# Fitting an antibody to the acidic face of a lipoyl-binding domain

The surface this antibody covers is a patch of strands and loops on a lipoyl-binding domain-containing protein from Bacillaceae. At its center, an acidic loop carries a tryptophan. A small hydrophobic patch and the target's N-terminal strand complete the site.

Target sequence: MTKLELITQEWMSQEIVTSPLYGTIEEVLIGTNQRVDEWEPLFIIKNLNGTFQQITVGISGILSKLNVSKNDQITPGFVMAHIIPDK

The binder is an antibody Fv, made of a heavy variable domain (VH) and a light one (VL).

Starting design: VH: QVQLVQSGGGLVQPGGSLRVSCAASGFTLSYRYMDWVRQAPGKGFEWVGRSEYESGSYTTEYAASVRGRFTISRHTSEDLLYLELNTVKTEDTAVYFCARGLSSKRGDELTPGTLNIWGQGTMVTVSS VL: DIQMTQSPSSVSASVGDRVIITCRASQGISNFLAWYQQKPGRAPRLLIYDASKLQSGVPSRFSGRGSGTEFTLTINSLQPEDFATYYCQQYDSDPWTFGGGTKVEIK

The predicted pose of the binder on its target:
């Protein structure tokens, strides 16, 4: 399984986690209002070619909004989650 | 609340076996680094081993002092982690902690990082 | 195996004092160094990771510095709840190894 290390983008005083690829959400490993540690696994994504990839981010904070569930289809740029970063 | 709740342990004779358990609450063990660390009475810490997800399966690493005698395993769907202590020796007497590991960035790869969530500890006493 | 040497082994200090604990690695470990606090009968608590990053929920009076082989944990303005034993731990390579601990006692 390939681990994808995403760089978050600041949006409206929060960091957003966007999908890097086309695929489906195989598993959601984090919930709303849970603490996110740096490099924590957040999602497992199944690519169109059937391979799996783990999504991580290099920030810590609180997951403020979760926009995906298992089996959701995603495209590059889709906002999967929002994180209020630690300062 | 995110926590690790341990159970098992107790008294065992040299050469015997026992299993200690670790239950995740408020998070899933899936794809996460999980470690066992022990502390002999009145002493510092010794890393025992790690379970991690790698290349489609869960793999394990062990300290040399326990390799071949201890087994780390998971029941991931139940969010349970186990440490089986076999062929125990008196020097295995310790409080055994399970812990959830962070990831650490090393160049372009992620590697096991340090331990941010700890169980409460389980005492194992090896004595005749 | 990488040996971790802590100093001092113990320190007595008053509330409000600045306490500095040193950890030395037997070989370079970059910044892969953590600091833990342990109170009697309790599990350790992560304070600092990656040598200088403050773990969530840890008071800002704790700070870490260093890289390579020399590392310090500083407690600015010691509080009554800070009496405990402190451990460093390297995670640069397996087996992970810990320092021998520093017991901080409040006068």
């Amino acid at each position: 399984m390939t681990k994808l290390e995403l760089i978050t983008q600041e949006w409206m005083s929060q960091e957003i986690v966007t999908s890097p690829l086309y695929g489906t959400i195989e598993e959601v490993l984090i919930g709303t209002n849970q603490r996110v540690d740096e490099w924590e696994p957040l999602f497992i994504i199944k690519n169109l070619n059937g391979t799996f990839q783990q999504i991580t981010v290099g920030i810590s904070g609180i997951l403020s909004k979760l926009n995906v569930s298992k089996n959701d289809q995603i495209t590059p740029g889709f906002v999967m989650a929002h994180i209020i970063p630690d300062k | 609340q995110v926590q690790l709740v341990q159970s098992g342990g107790g008294l065992v004779q040299p050469g015997g076996s026992l299993r200690v358990s670790c239950a995740a609450s408020g998070f899933t063990l899936s794809y996460r680094y999980m470690d066992w660390v022990r502390q002999a009475p009145g002493k510092g810490f010794e890393w025992v081993g790690r379970s991690e997800y790698e290349s489609g399966s869960y793999t394990t690493e062990y300290a040399a002092s326990v390799r071949g005698r201890f087994t780390i395993s998971r029941h991931t769907s139940e969010d349970l982690l186990y440490l089986e202590l076999n062929t125990v020796k008196t020097e295995d007497t310790a409080v055994y902690f399970c812990a959830r590991g962070l990831s650490s960035k090393r160049g372009d790869e992620l590697t096991p990082g340090t331990l941010n969530i700890w169980g409460q500890g389980t005492m194992v006493t090896v004595s005749s | 195996d990488i040996q971790m040497t802590q100093s001092p082994s113990s320190v007595s200090a008053s509330v409000g004092d600045r306490v500095i604990i040193t950890c030395r690695a037997s070989q370079g470990i970059s910044n892969f160094l953590a600091w833990y606090q342990q109170k009697p009968g309790r599990a350790p608590r992560l304070l600092i990771y990656d040598a200088s990053k403050l773990q969530s929920g840890v008071p800002s009076r704790f700070s870490g510095r260093g890289s390579g082989t020399e590392f310090t944990l500083t407690i600015n303005s010691l509080q009554p709840e800070d009496f405990a034993t402190y451990y460093c731990q390297q995670y640069d390579s397996d087996p992970w190894t810990f320092g021998g601990g520093t017991k901080v006692e409040i006068k």

All structures and outcomes here are computed predictions, and none has been checked by experiment. Binder residues carry a VH or VL label, while unlabelled residues belong to the target. Numbering runs sequentially along each chain and follows no antibody scheme.

Each round makes one or more replacements in the best design so far, called the reference, and is judged against it. The starting design is the first reference.

## The heavy chain at the acidic loop and its surroundings

Round 1 makes the replacement VH R100N in CDR-H3, which is predicted to destabilize the complex strongly. The arginine forms a salt bridge with D37 in the acidic loop, whereas the shorter, neutral asparagine finds no lasting partner. VH S103 also loses its contact with W39. New packing of VH Y31 against E27 and VH L102 against E40 does not compensate, which suggests that positive charge matters here.

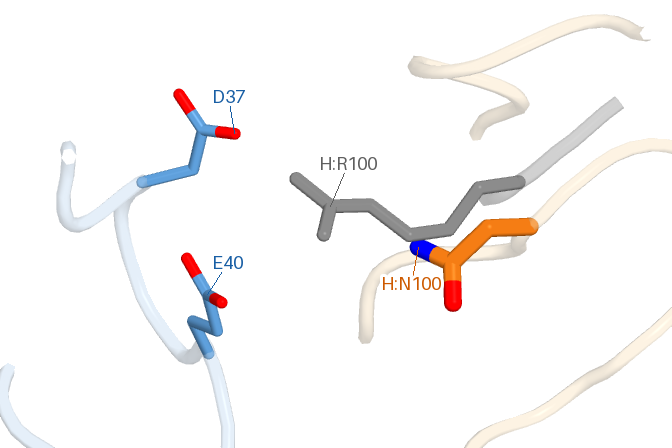
VH R100N beside target D37 and E40, with the old side chain in gray, the new one in orange and target residues in blue. Dashes in these pictures mark polar contacts in a single prediction; a bond that most other predictions lack is treated as absent in the text.

In round 2, VH E52L in CDR-H2 leaves predicted stability about the same. Neither glutamate nor leucine makes a consistent contact with the target. Removing a negative charge can help against an acidic surface, but this one is probably too far away to matter. The glutamate stays.

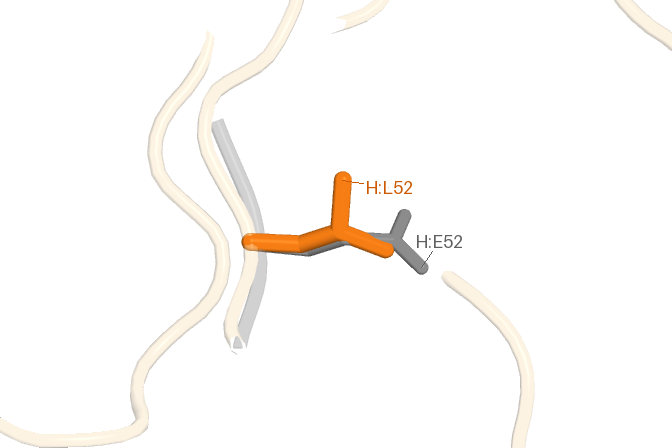
VH E52L, with the old binder laid onto the new pose and no target residue near enough to draw.

Round 3 pairs VH L110Y in CDR-H3 with VL S56T in CDR-L2, and the pair is predicted to destabilize the complex. The tyrosine keeps leucine's contact with W39, rests against K3 and hydrogen-bonds to E5. The threonine preserves serine's packing and hydrogen bond with R35 and adds a bond to D86. Elsewhere, VH Y31 gains a hydrogen bond to E27 and VL Y49 loses one to E38. These mostly richer contacts do not explain the setback, and neither replacement can be singled out.

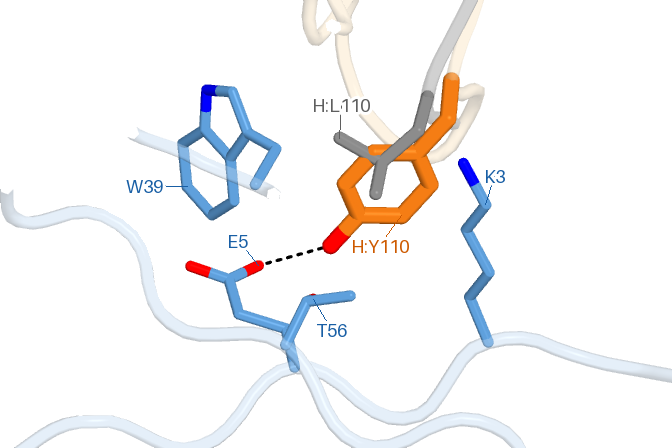
VH L110Y among target K3, E5, W39 and T56.

Round 4 tries VH N116D in CDR-H3, and the prediction is a strongly destabilized complex. Asparagine hydrogen-bonds to D37. Aspartate has nearly the same shape, but its side chain cannot donate that bond and brings a negative charge to a carboxylate. Repulsion is the likely cause, although the variant cannot be placed reliably enough to read its contacts.

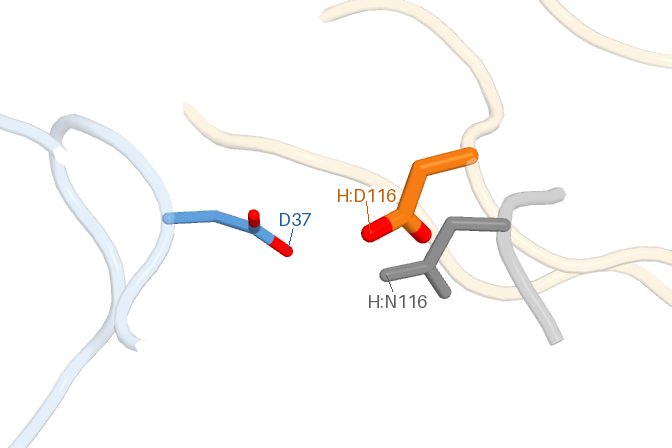
VH N116D and target D37.

Round 5 combines VH D108H and VH N116R, both in CDR-H3, with little effect on predicted stability. VH position 108 has no persistent contact before or after. The arginine lies against D37 and trades asparagine's hydrogen bond for a salt bridge. D37 thus seems to accept either a neutral donor or a positive partner from this position. Neither replacement is kept.

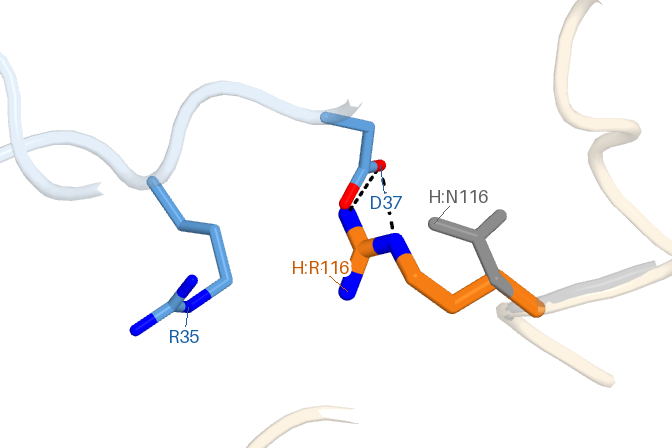
VH N116R near target R35 and D37.

## The N-terminus and the hydrophobic patch

VH Y53K, the CDR-H2 replacement of round 6, is predicted to destabilize the complex. Tyrosine rests on M1, while lysine only grazes Q54. VH Y31 gains a hydrogen bond to E27, but other contacts fall away: VH T28 leaves L29, VH R32 loses its hydrogen bond to the L29 backbone, and VH S103 leaves W39. Such scattered losses suggest a shift in how the binder sits.

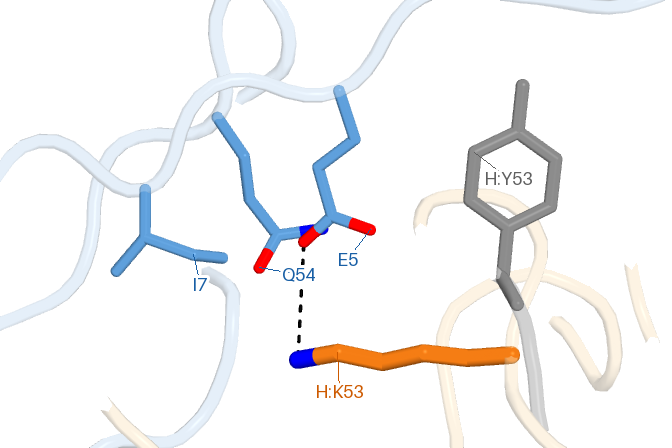
VH Y53K with target E5, I7 and Q54, the old binder laid onto the new pose.

Round 7 tests VH Y53L at the same position, and the predicted effect is neutral. The M1 contact disappears again, as do those of VH T28 with L29 and VH S103 with W39, so these appear dispensable. Lysine's penalty may instead come from its charge or from the lost VH R32 hydrogen bond, which survives here. The reference keeps its tyrosine.

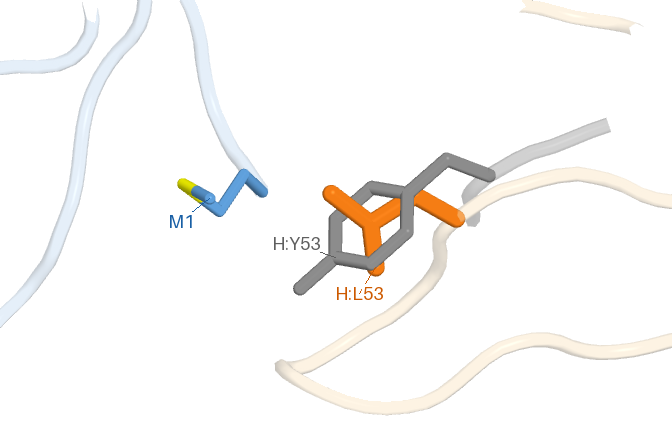
VH Y53L and target M1.

Round 8 brings VH G26R and VH Y31D into CDR-H1, and together they are predicted to destabilize the complex severely. In the reference, the glycine backbone hydrogen-bonds to Q34 and the tyrosine covers L29 and I44. The variant has no trustworthy modelled position on the target. Aspartate is a poor match for a hydrophobic patch next to E27, and arginine may strain a backbone shape suited to glycine, so either or both could be responsible.

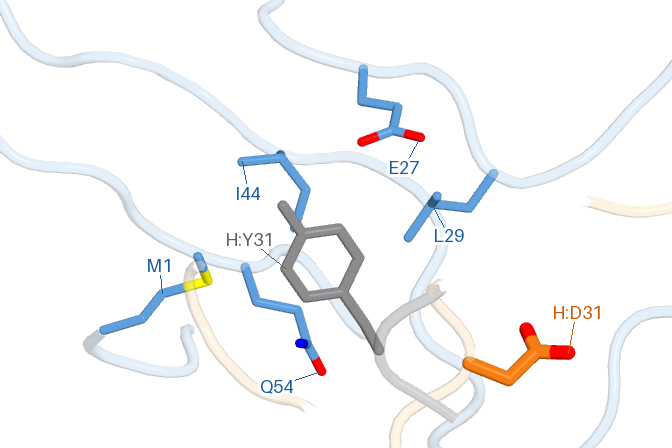
VH Y31D laid onto the earlier design's pose, with target M1, E27, L29, I44 and Q54.

## Along the target from Q34 to E40

Round 9 introduces VH R100K, which is predicted to stabilize the complex. Where arginine pairs with D37, lysine forms a salt bridge with E40. VH R32 shifts its packing from E40 to P41 and hydrogen-bonds to the P41 backbone. VH Y31 gains a bond to E27, while VL Y49 loses its bond to E38.

Read alongside the asparagine of round 1, this suggests that the position needs a positive charge and that lysine lets its neighbors settle more favorably. The design with VH R100K becomes the reference.

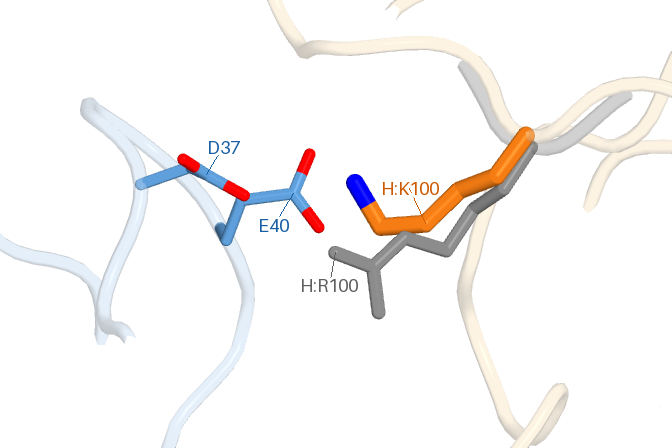
VH R100K with target D37 and E40.

In round 10, VH F27I in CDR-H1 makes no appreciable difference to the prediction. Phenylalanine and isoleucine both merely brush Q34, so the target probably has little means of telling these hydrophobic side chains apart. The reference is unchanged.

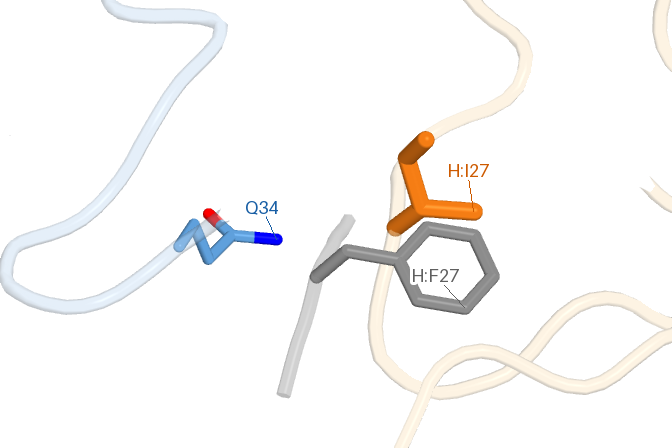
VH F27I near target Q34.

Round 11 places VL Y49R in the framework, and predicted stability holds level. The tyrosine is only in faint contact with E38 in this reference, whereas arginine forms a salt bridge with it. A close approach between the negative charges of VL D50 and E38 also disappears. Both changes look helpful, but the cost of stripping water from charged groups may cancel the benefit. The replacement is not carried forward.

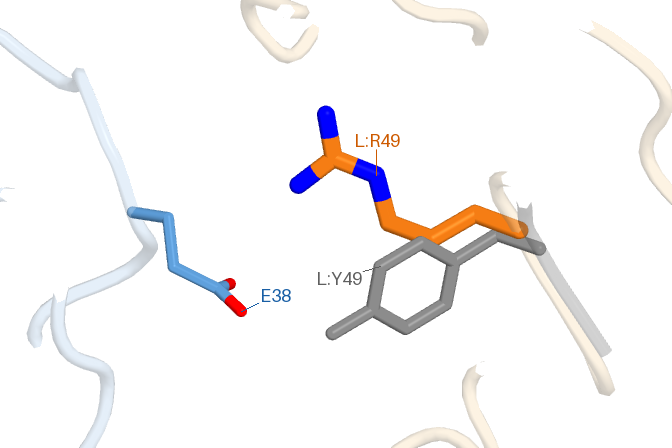
VL Y49R beside target E38.

## Around W39, R35 and E38

Round 12 joins VH Y33R in CDR-H1 with VH K105L in CDR-H3, a combination predicted to destabilize the complex greatly. The tyrosine's marginal contact with K3 vanishes. Leucine still lies against W39, as lysine does, but cannot replace the salt bridge to E5. VH Y31 also loses its bond to E27 and VH R32 lets go of P41, although VL Y49 re-engages E38. The missing salt bridge is a plausible cause, but this round does not isolate it.

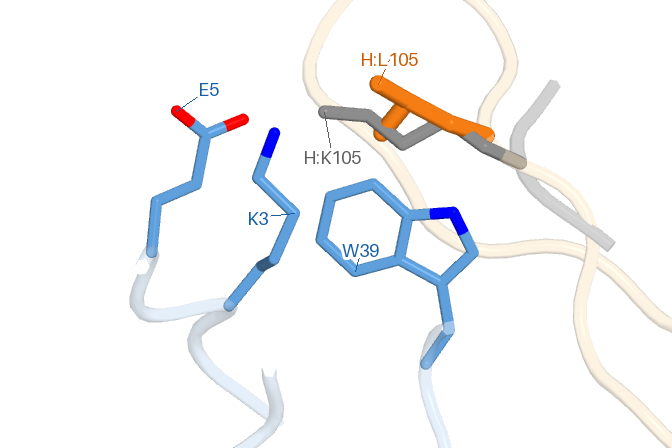
VH K105L with target K3, E5 and W39.

With VH L110R in round 13, the complex is predicted to be destabilized. Leucine sits against E5 and W39. Arginine keeps both contacts, reaches K3, and adds a salt bridge to E5 and a hydrogen bond to the W39 backbone, while VL D50 no longer crowds E38. The contacts alone do not explain the result. Possibly another positive charge is costly so near K3 and VH K105, which already pairs with E5.

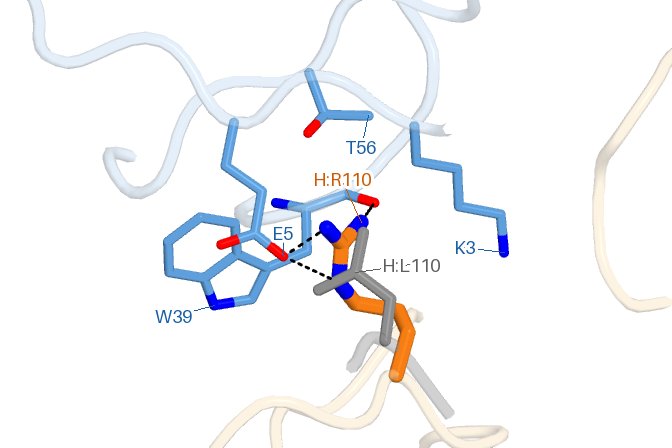
VH L110R among target K3, E5, W39 and T56.

Round 14 makes the CDR-L2 replacement VL S56H, and it is predicted to stabilize the complex. Like serine, histidine lies against R35 and hydrogen-bonds to it. Nearby, VL Y49 recovers its hydrogen bond to E38. The ring may offer the arginine a broader surface than serine or threonine can, though the kinds of contact are unchanged. VL S56H joins VH R100K in the reference.

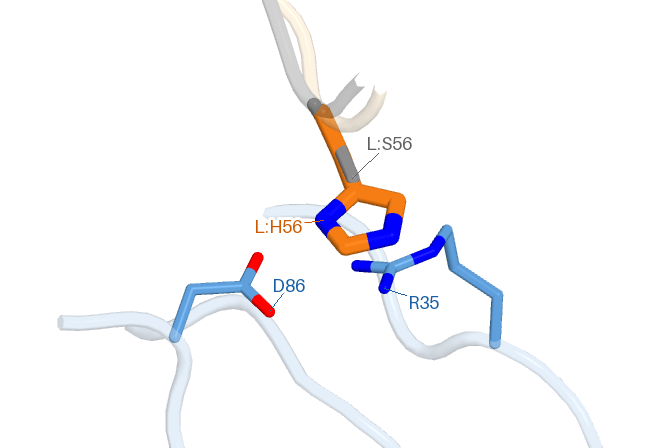
VL S56H with target R35 and D86.

In round 15, VL Y49K is predicted to neither stabilize nor destabilize the complex noticeably. A salt bridge to E38 replaces the tyrosine's hydrogen bond, and VL K53 gains packing against the same glutamate, while VH Y31 loses its bond to E27. As with arginine in round 11, extra positive charge brings no net gain, perhaps because VL K53 is already there to pair with E38. The tyrosine stays.

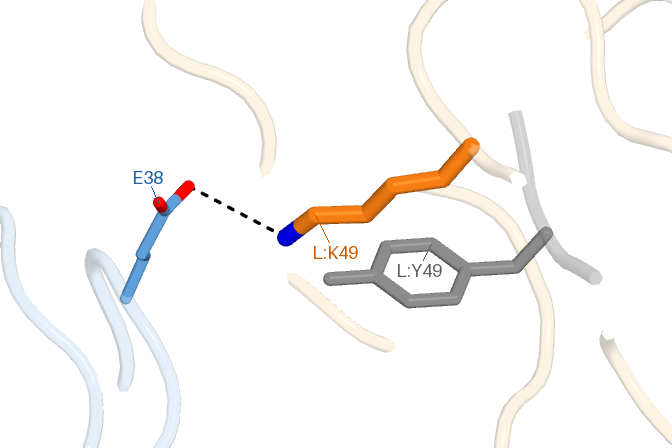
VL Y49K beside target E38.

Round 16 combines VH K105Q with VH L110F, and the prediction is a less stable complex. Glutamine stays against W39 but reduces the E5 salt bridge to a hydrogen bond. In this reference the leucine touches K3, E5, W39 and T56, and phenylalanine retains all but T56. VH S103 gains a hydrogen bond to K3. As in round 12, suspicion falls on the lost lysine charge, though a second replacement again prevents a firm conclusion.

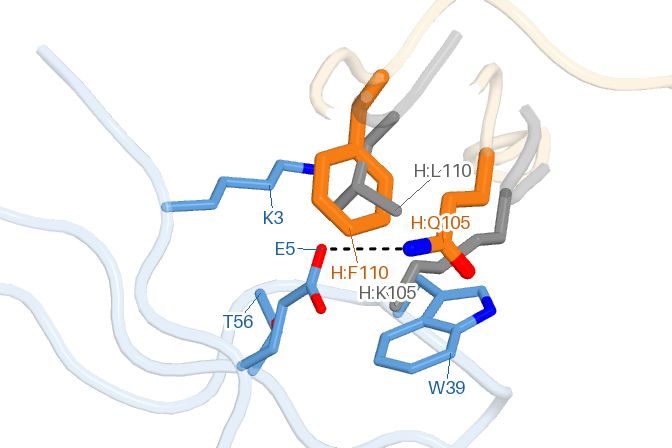
VH L110F and VH K105Q with target K3, E5, W39 and T56.

Round 17 combines VH L110F with VL Q55K in CDR-L2, and the pair is predicted to stabilize the complex. Phenylalanine rests on K3 and W39, giving up leucine's contacts with E5 and T56. VL position 55 has no lasting target contact as either residue. Elsewhere, VH S103 gains hydrogen bonds to K3 and E40, the VH G26 backbone bonds to Q34, and VL D50 no longer sits close to E38.

An aromatic ring may suit the tryptophan, and the new lysine may attract the acidic surface from a distance, but their contributions cannot be separated. Both replacements enter the reference.

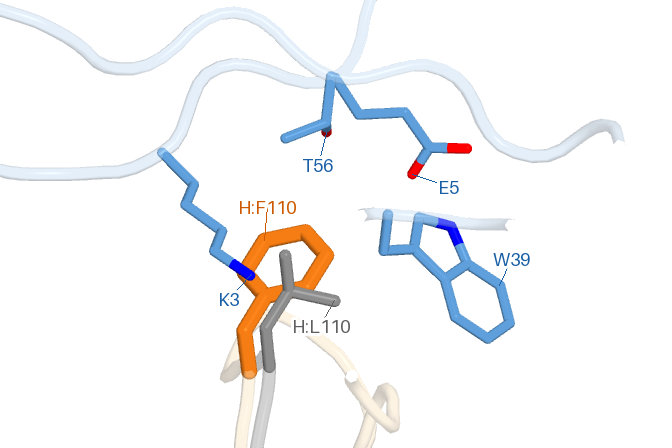
VH L110F among target K3, E5, W39 and T56.

## The whole interface

The best design overall is that of round 17, carrying VH R100K, VH L110F, VL Q55K and VL S56H. It is predicted to form a much more stable complex than the starting design, and its interface is modelled with confidence.

Final design: VH: QVQLVQSGGGLVQPGGSLRVSCAASGFTLSYRYMDWVRQAPGKGFEWVGRSEYESGSYTTEYAASVRGRFTISRHTSEDLLYLELNTVKTEDTAVYFCAKGLSSKRGDEFTPGTLNIWGQGTMVTVSS VL: DIQMTQSPSSVSASVGDRVIITCRASQGISNFLAWYQQKPGRAPRLLIYDASKLKHGVPSRFSGRGSGTEFTLTINSLQPEDFATYYCQQYDSDPWTFGGGTKVEIK

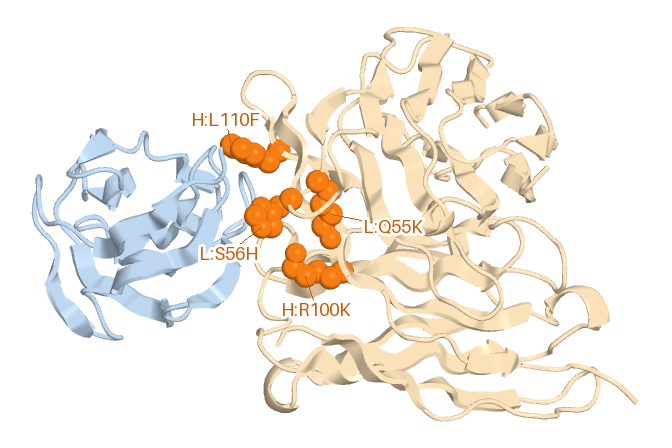
The final complex, with the target in pale blue, the binder in pale orange and side chains that differ from the start as orange spheres.

The predictions favor a binder that meets this target's acidic residues with well-placed positive charges and hydrogen-bond donors. That means lysine at VH 100 and arginine at VH 32 for E40, and probably lysine at VH 105 for E5. D37 takes a donor such as asparagine at VH 116, while E38 accepts tyrosine, arginine or lysine at VL 49 about equally.

Around those polar contacts, the favored design uses rings: tyrosine at VH 31 over L29 and I44, histidine at VL 56 against R35, and phenylalanine at VH 110 on W39, the last supported only in company with VL Q55K. VH positions 27 and 52 appear more forgiving.

The predictions argue against removing the charge at VH 100, facing D37 with an acid at VH 116, and putting lysine at VH 53 or arginine at VH 110. Paired replacements also cast doubt on a neutral VH 105 and an acidic VH 31. Even on this acidic surface, an extra salt bridge is no guarantee of a predicted gain, and where a charge sits appears to matter as much as its sign.